Mutating a minibinder against a bacterial ester cyclase

The target is an ester cyclase from Gammaproteobacteria.

Target sequence: FHNVLHPGLSALQVEVLDQVAEDDKVTTRKRITGCHCGALLGIPATGRAVSIDVIDIVRVRDGQYVEHWGINSLPSLLAALRSD

Starting binder sequence: GTYIRELTVKAKSLDELPDPSLRDLLYLMYFLRDGVRPPGDGDKVITAADLPNYSYTTHAVLDPDDGTYDVTFTFRRLN

The predicted pose of the binder on its target:
């Protein structure tokens, strides 16, 4: 399953940029980076480094993620790659 | 009007993908290969080409009975 999930982005890395914790929640600002080195959802490879900005919140209980909320900029990336 | 559609999927593990936002991203990109068809009357498939016309958010909840996560993608059409 994991191998099927690499549709045109390689070298995916998660970089934590900022993190704030209060009570049982941790809010994280992240950047997911990769290479647009294959066809990405119908967009021919550009060879460019790309990034996706993320803000998420996890609720942690007994060392386990019990709930997660997220938003990210994939739609904006796709729009930008198509218009270029 | 406001147009909101939701897709909920079961996600089994974070063991090989320890970051939940990376998990959500990879699942969405996987589903966009064939297009996302959230439940709803008369709605077309959300394709990768159409995704920029939406905002989307994710919400995941641990199912305590079987240890899986219910991950809901909420799509809101922007126009």

Both the structures and the effects on binding described here are computed, read from modelled complexes and the scores of their interfaces; nothing was measured.

The first mutant carries L17I and R33E, and it replaces the starting binder as the running best only if its predicted binding is stronger; the same rule holds throughout. The binder's L17, in the loop before the first helix, only grazes the target's H2, while R33, late in that helix, lies against the target's P7. With L17I and R33E, the predicted affinity of the binder for the target stays where it was, so neither mutation is kept. I17 now rests on the target's L5, and E33 hydrogen-bonds to H6 and touches L41. The new contacts probably just offset lost ones, such as that between the binder's L25 and the target's I32.

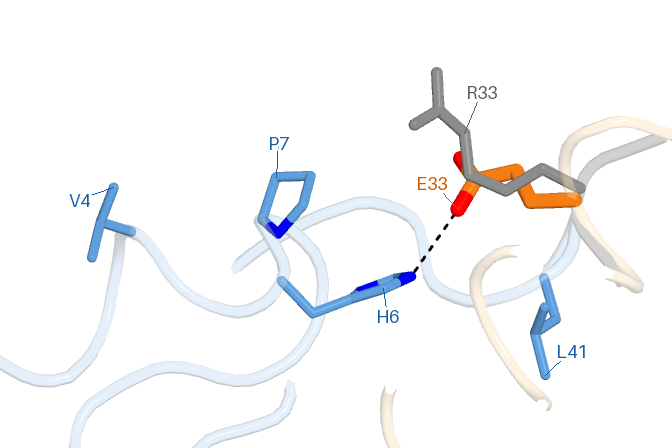
R33E, with the old side chain in gray, the new one in orange and the target's V4, H6, P7 and L41 in blue. Dashes in these pictures mark polar contacts in a single prediction; some don't hold up in repeat predictions, and the text doesn't count them.

The second mutant carries H59Q and V61I, both in the binder's second strand. H59 hydrogen-bonds to the target's E67 and W69 and lies against both; V61 also leans on E67. In summary, for H59Q with V61I and binding to the target, the predicted direction is downward. Q59 keeps only its contact with W69, and I61 merely brushes V66 and E67. Losing the hydrogen bond to E67 is a likely cause, though the two mutations are not separated. The starting binder remains the running best.

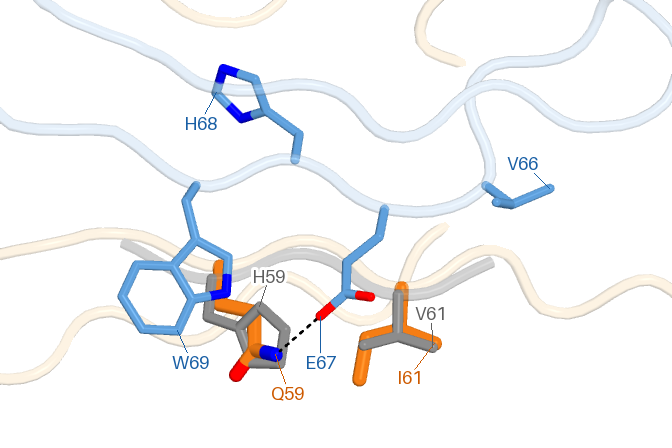
H59Q and V61I beside the target's V66, E67, H68 and W69.

The third mutant combines L22I, L28R, A60Y and V61I. In the first helix, L22 sits against the target's V14 and I32, and L28 is only just within reach of L74. In the second strand, A60 pairs backbone to backbone with H68, and V61 lies on E67. Bearing these four substitutions, the binder is predicted to bind the target far less strongly, and none is kept. I22 and I61 hold their old contacts, R28 hydrogen-bonds to N72 and the backbone of G70, and Y60 keeps its pairing while covering H68. Elsewhere, S21 loses its hydrogen bond to H68 and L32 leaves L41. Perhaps the larger side chains at 28 and 60 disturb the fit.

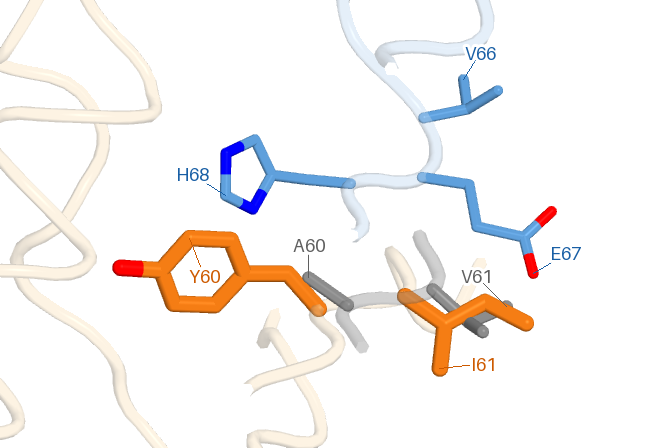
A60Y and V61I beside the target's V66, E67 and H68.

The next mutant carries L17I, M29L and Y69W. L17 still only grazes H2; M29, in the first helix, lies against the target's L9; and Y69, in the third strand, hydrogen-bonds through its side chain to the backbone of Y65. With L17I, M29L and Y69W, the affinity of the binder for the target is expected to stay where it was, and the running best does not change. I17 has no steady contact, L29 reaches P7, L40 and L74, and W69 spreads over Y65, V66 and E67. These added contacts look favorable, and they do not explain the lack of gain.

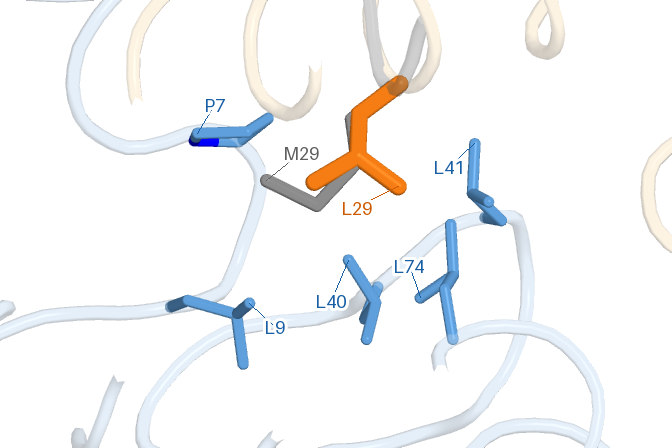
M29L beside the target's P7, L9, L40, L41 and L74.

Now D19A and R23F are tried together. D19, in the loop leading into the first helix, forms a salt bridge with the target's K30 and touches V14, though it also sits near the like-charged D56. R23, in the helix, just grazes H68. In summary, for D19A with R23F and binding to the target, the modelled direction is steeply downward. A19 still touches K30 but has no charge to offer it, and F23 finds no steady partner. The lost salt bridge probably matters, though R23F may contribute. Neither mutation is kept.

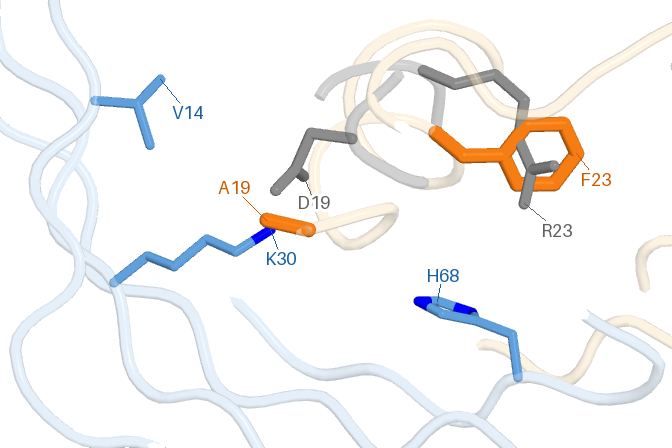
D19A and R23F beside the target's V14, K30 and H68.

This mutant carries L22F, L26Y, L51W and V61A. L22 sits against V14 and I32, L26 against L5, L51, in a loop, against L74, P75 and L78, and V61 against E67. Bearing these substitutions, the binder is predicted to bind the target less strongly, and the running best stands. F22 keeps its partners and adds F1, but Y26 and A61 are left with glancing contacts and W51 touches only P75. Probably the bulkier rings fit poorly at one or more of these positions.

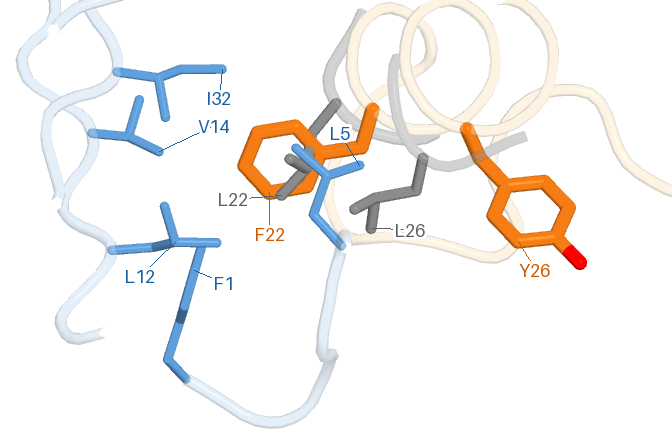
L22F and L26Y beside the target's F1, L5, L12, V14 and I32.

The next mutant has L17H, D24R, Y30M and R33M. L17 grazes H2, while three helix residues do more: D24 hydrogen-bonds to H68, Y30 rests on V4 and L5, and R33 lies against P7. With these four mutations, the predicted affinity of the binder for the target falls, and all are dropped. H17 changes little, R24 only skims H68, M30 has no steady contact, and M33 moves to L41. The contacts do not single out which mutation is to blame.

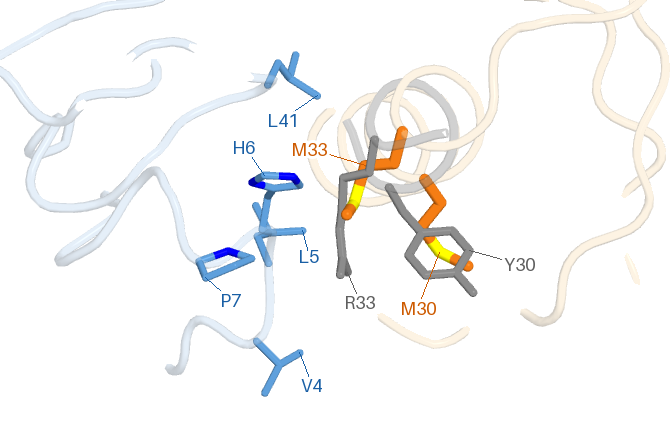
R33M and Y30M beside the target's V4, L5, H6, P7 and L41.

L28F and L32I come next, both in the first helix. L28 is at the edge of reach of the target's L74, and L32 lies against L41. In summary, for L28F with L32I and binding to the target, there is no predicted change in direction, so the running best stays. F28 meets L74 more firmly and I32 keeps L41, but the neighboring L25 lets go of I32 and I52. Gain and loss may simply cancel.

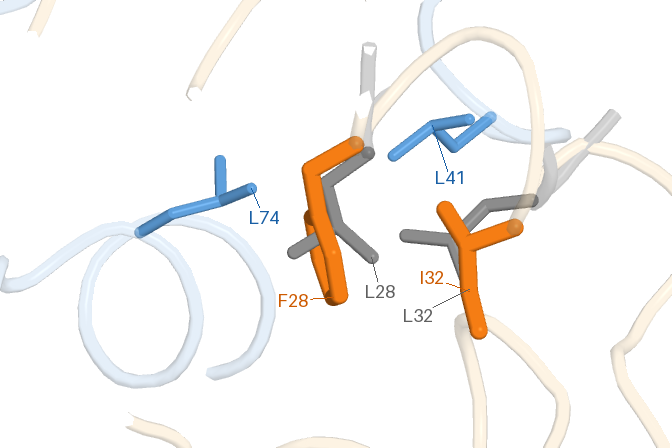
L32I and L28F beside the target's L41 and L74.

This mutant carries M29L, A60S and V61L. M29 rests on L9, A60 pairs through its backbone with H68, and V61 lies against E67. Bearing these substitutions, the binder is predicted to bind the target more strongly, and all three are carried forward in a new running best. L29 now touches P7 and L74, S60 keeps the backbone pairing, and L61 stays on E67. Leucine's greasy side chain probably suits L74, but M29L brought no gain in its earlier company, so the credit belongs to the set.

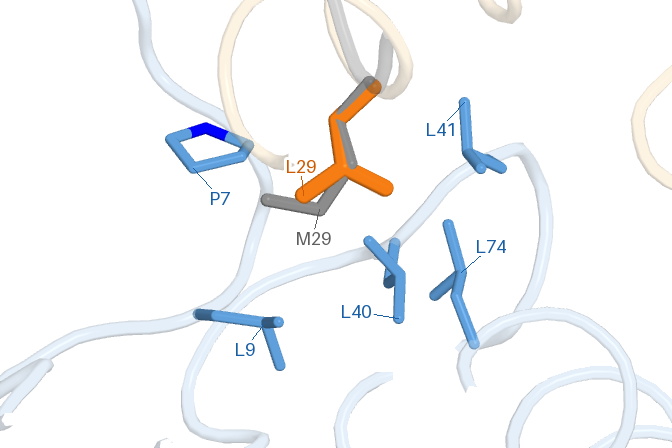
M29L beside the target's P7, L9, L40, L41 and L74.

On this new background, a mutant carries L25Y, Y27A, Y54F and H59M. L25 sits against I32, I52 and L74; Y27, also in the helix, covers F1; Y54, in a loop, grazes P75; and H59 hydrogen-bonds to E67 beside W69. With these four mutations, the affinity of the binder for the target is predicted to fall sharply, and none is kept. Y25 shifts to L9 and L74, A27 touches nothing steadily, F54 is no different, and M59 keeps only W69. Alanine is probably too small to cover F1, and methionine cannot replace the hydrogen bond to E67.

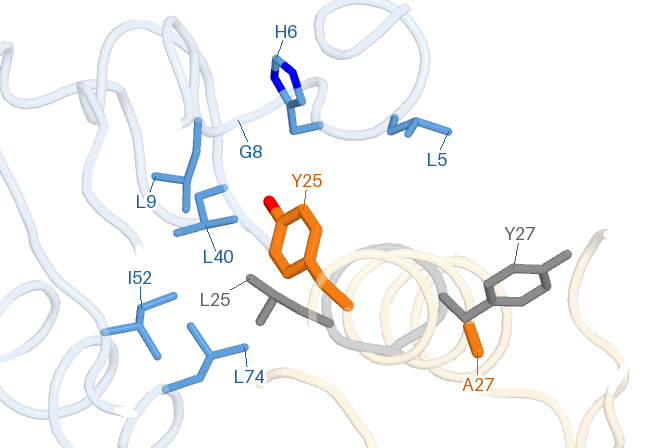
L25Y and Y27A beside the target's L5, H6, G8, L9, L40, I52 and L74.

The following mutant has E16D, L25I, G42P and Y69W. E16, in the loop before the helix, hydrogen-bonds to H2; L25 sits against I32, I52 and L74; G42, in another loop, has no steady contact; and Y69 bonds to the backbone of Y65. In summary, for these four mutations and binding to the target, the predicted direction is upward, and all four join the running best. D16 only grazes H2, I25 rests on I52 and N72, P42 still touches nothing, and W69 covers Y65, V66 and E67. The broad aromatic surface of W69 may help, although Y69W gave no gain in its earlier combination.

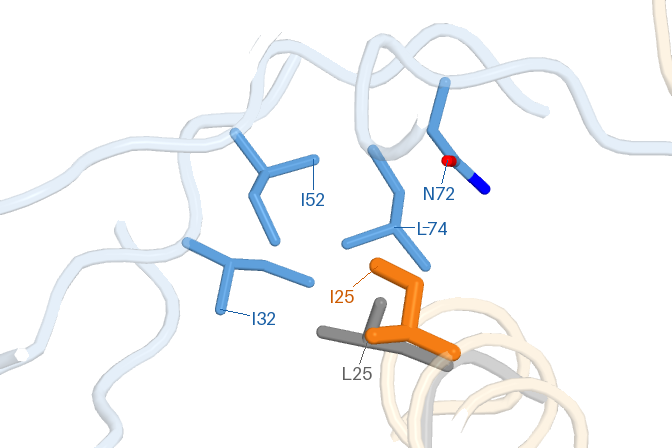
L25I beside the target's I32, I52, N72 and L74.

Next come L29I, Y30I, T57Q and L61R. In the helix, L29 rests on L74 and Y30 on L5; in the second strand, T57 lies against I71 and L61 against E67. Bearing these substitutions, the binder is predicted to bind the target less strongly, and the running best is unchanged. I29 turns to L40 and L41, I30 loses steady contact, Q57 only skims G70 and I71, and R61 forms a salt bridge with E67. That added charge pairing evidently does not make up for the losses elsewhere, which include Y27's contact with F1.

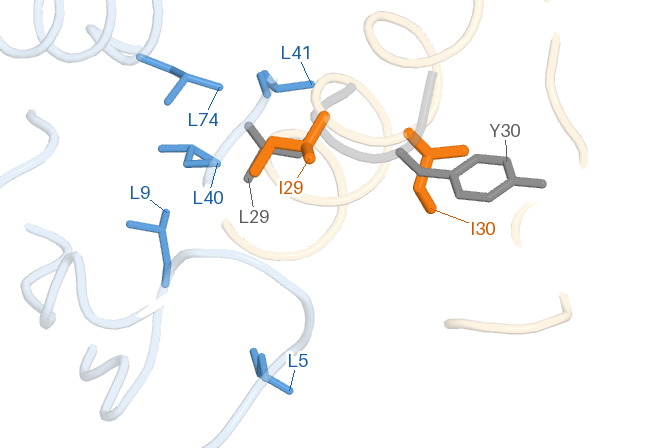
L29I and Y30I beside the target's L5, L9, L40, L41 and L74.

A mutant with A49E and S55T follows. A49, in a loop, lies against the target's R82, while S55, at the start of the second strand, has no steady contact. With A49E and S55T, the predicted affinity of the binder for the target rises, and both mutations are carried forward. E49 stays against R82, T55 just reaches I71, and L29 gains H6. A negative side chain probably suits the positive R82, though the model shows no formal salt bridge and S55T may share the credit.

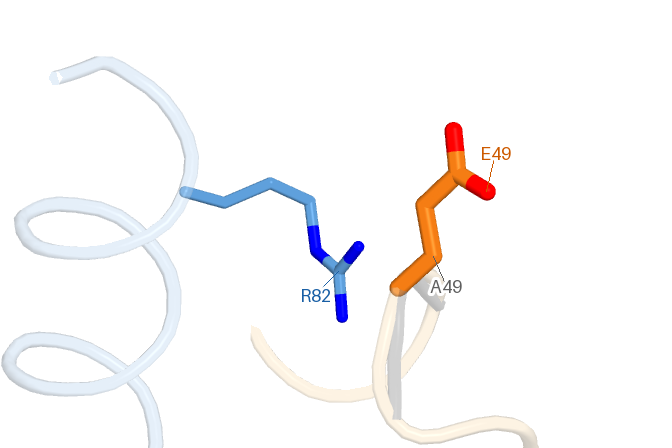
A49E beside the target's R82.

The next mutant carries L14F, L17E, L28F and T57H. L14, in a loop, grazes Y65; L17 has no steady contact; L28 rests on L74; and T57 lies against I71. In summary, for these four mutations and binding to the target, the predicted direction is strongly downward, and none is kept. F14 moves to F1, E17 skims H2, F28 keeps L74, and H57 only grazes G70. The loss of T57's contact with I71 is one plausible cause among several.

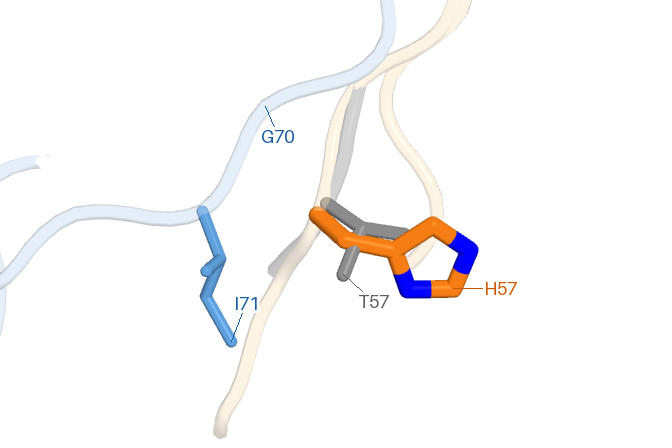
T57H beside the target's G70 and I71.

R33Y and T57G are then tried together. R33 now lies against H6, and T57 against I71. Bearing both substitutions, the binder is predicted to bind the target far less strongly, so the running best stays. Y33 keeps H6 and adds L41, whereas G57 only brushes G70 and I71. Glycine has no side chain to cover I71, which makes T57G the likelier problem, but the pair is not separated.

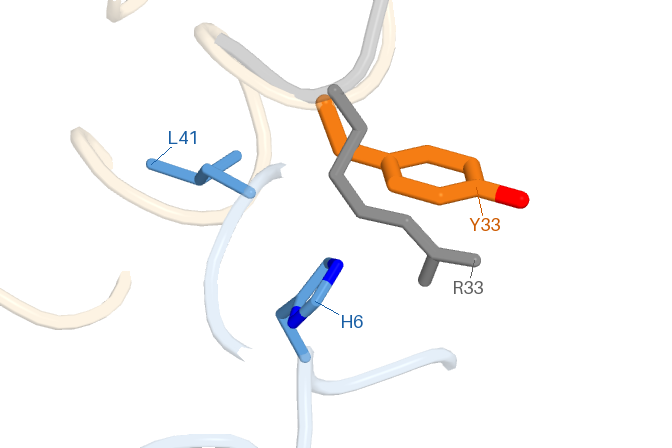
R33Y beside the target's H6 and L41.

This mutant has S21N, E49D, H59F and L61F. S21, early in the helix, hydrogen-bonds to D56 and H68; E49 lies against R82; H59 bonds to E67 and rests on W69; and L61 leans on E67. With these four mutations, the affinity of the binder for the target is predicted to fall steeply, and all are set aside. N21 keeps D56 but loses H68, D49 gains a salt bridge with R82, F59 touches E67 and W69 without hydrogen bonds, and F61 makes only slight contact. Phenylalanine's inability to bond to E67 is a likely part of the cost.

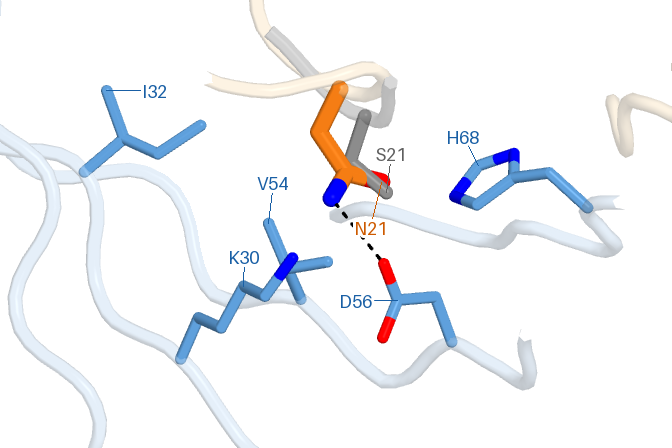
S21N beside the target's K30, I32, V54, D56 and H68.

L17I, L61V and L62Y come next. L17 has no steady contact, L61 lies against E67, and L62, also in the second strand, touches Q64 and V66 and pairs through its backbone with V66. In summary, for these three mutations and binding to the target, no change in direction is predicted, and the running best stands. I17 grazes F1, V61 keeps E67, and Y62 keeps V66 and the backbone pairing but leaves Q64. The preserved strand pairing may explain the tolerance.

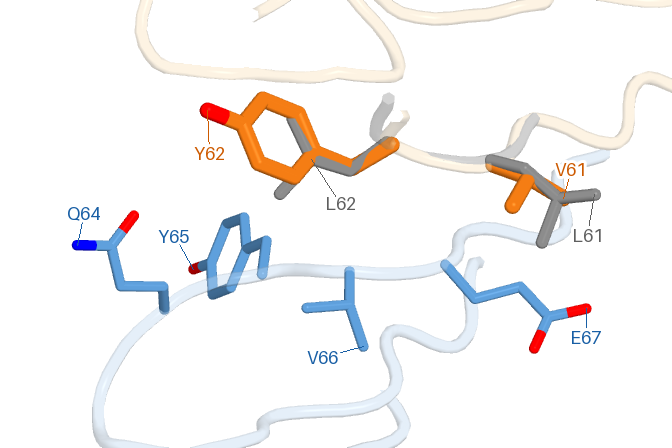
L62Y and L61V beside the target's Q64, Y65, V66 and E67.

Another mutant carries L17I, L26M and P39V. L17 has no steady contact, L26 grazes V4, H6 and L12 from the helix, and P39, in a loop, touches nothing steadily. Bearing these substitutions, the binder is predicted to bind the target less strongly, and none is kept. I17 rests on L5, M26 settles on L12, and V39 remains without contact, while P52 loses P75. The contacts do not clearly explain the decline.

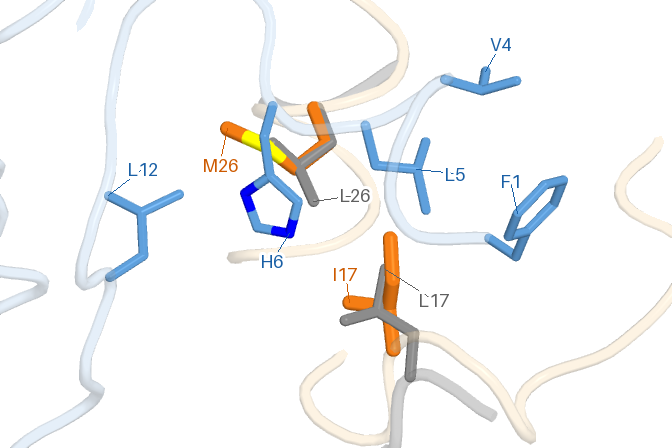
L26M and L17I beside the target's F1, V4, L5, H6 and L12.

The last mutant carries L22T, I25V, T57G and H59L. L22 sits against V14 and I32, I25 against I52 and N72, T57 against I71, and H59 bonds to E67 and rests on W69. With these four mutations, the predicted affinity of the binder for the target falls sharply, and the running best is unchanged. The model finds no placement trustworthy enough for its contacts to be read. Putting polar threonine where L22 met greasy neighbors may contribute, but the four effects cannot be separated.

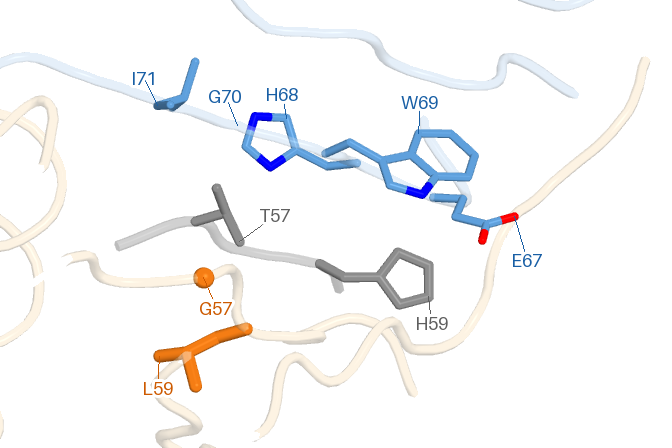
H59L and T57G, with the variant laid onto the earlier design's pose, beside the target's E67, H68, W69, G70 and I71.

The best design overall is therefore the one carrying M29L, A60S, V61L, E16D, L25I, G42P, Y69W, A49E and S55T, and it is predicted to bind far more strongly than the starting binder.

Final binder sequence: GTYIRELTVKAKSLDDLPDPSLRDILYLLYFLRDGVRPPGDPDKVITAEDLPNYTYTTHSLLDPDDGTWDVTFTFRRLN

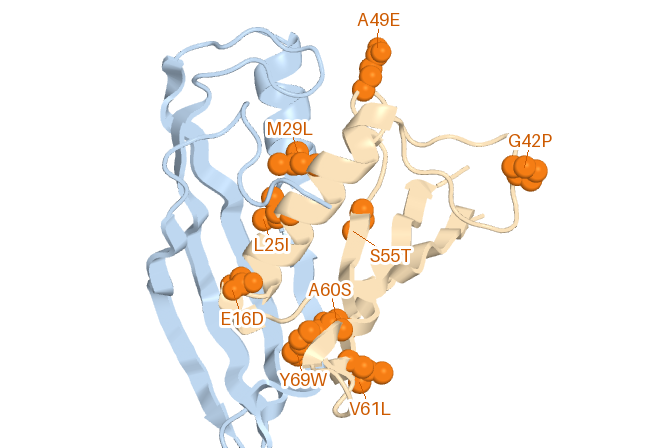
The whole final complex, with the target in pale blue, the binder in pale orange and the side chains that differ from the start as orange spheres.

What this target wants, as far as the predictions go, is a greasy helix face beside a well-paired strand. In the helix, they favor leucine at 22, 28 and 29 and isoleucine at 25, facing target residues such as V14, I32, I52 and L74. Phenylalanine at 28 is tolerated in one combination, while swaps at 22 appear only in weaker mutants. Y27 is best kept aromatic over F1, though its loss was never tested alone. At the helix's start, D19 should keep its negative charge for K30, and S21 its hydrogen bonds to D56 and H68.

In the second strand, H59 deserves the most caution: Q, M, F and L all appear in mutants predicted to be weaker, always with other changes. T57 shows the same pattern with Q, H and G, so a side chain that covers I71 seems wise. Position 61 favors a modest greasy residue such as leucine or valine; arginine's salt bridge with E67 brought no net gain in its combination. Position 60 accepts serine, while tyrosine there appears only in a much weaker mutant. At the edges, tryptophan at 69 and glutamate at 49, near R82, belong to the favored design, though neither is proven alone. L17 matters little when changed to isoleucine. Above all, avoid trading established contacts for bulk or an extra charge, and test shared mutations singly before trusting any one of them.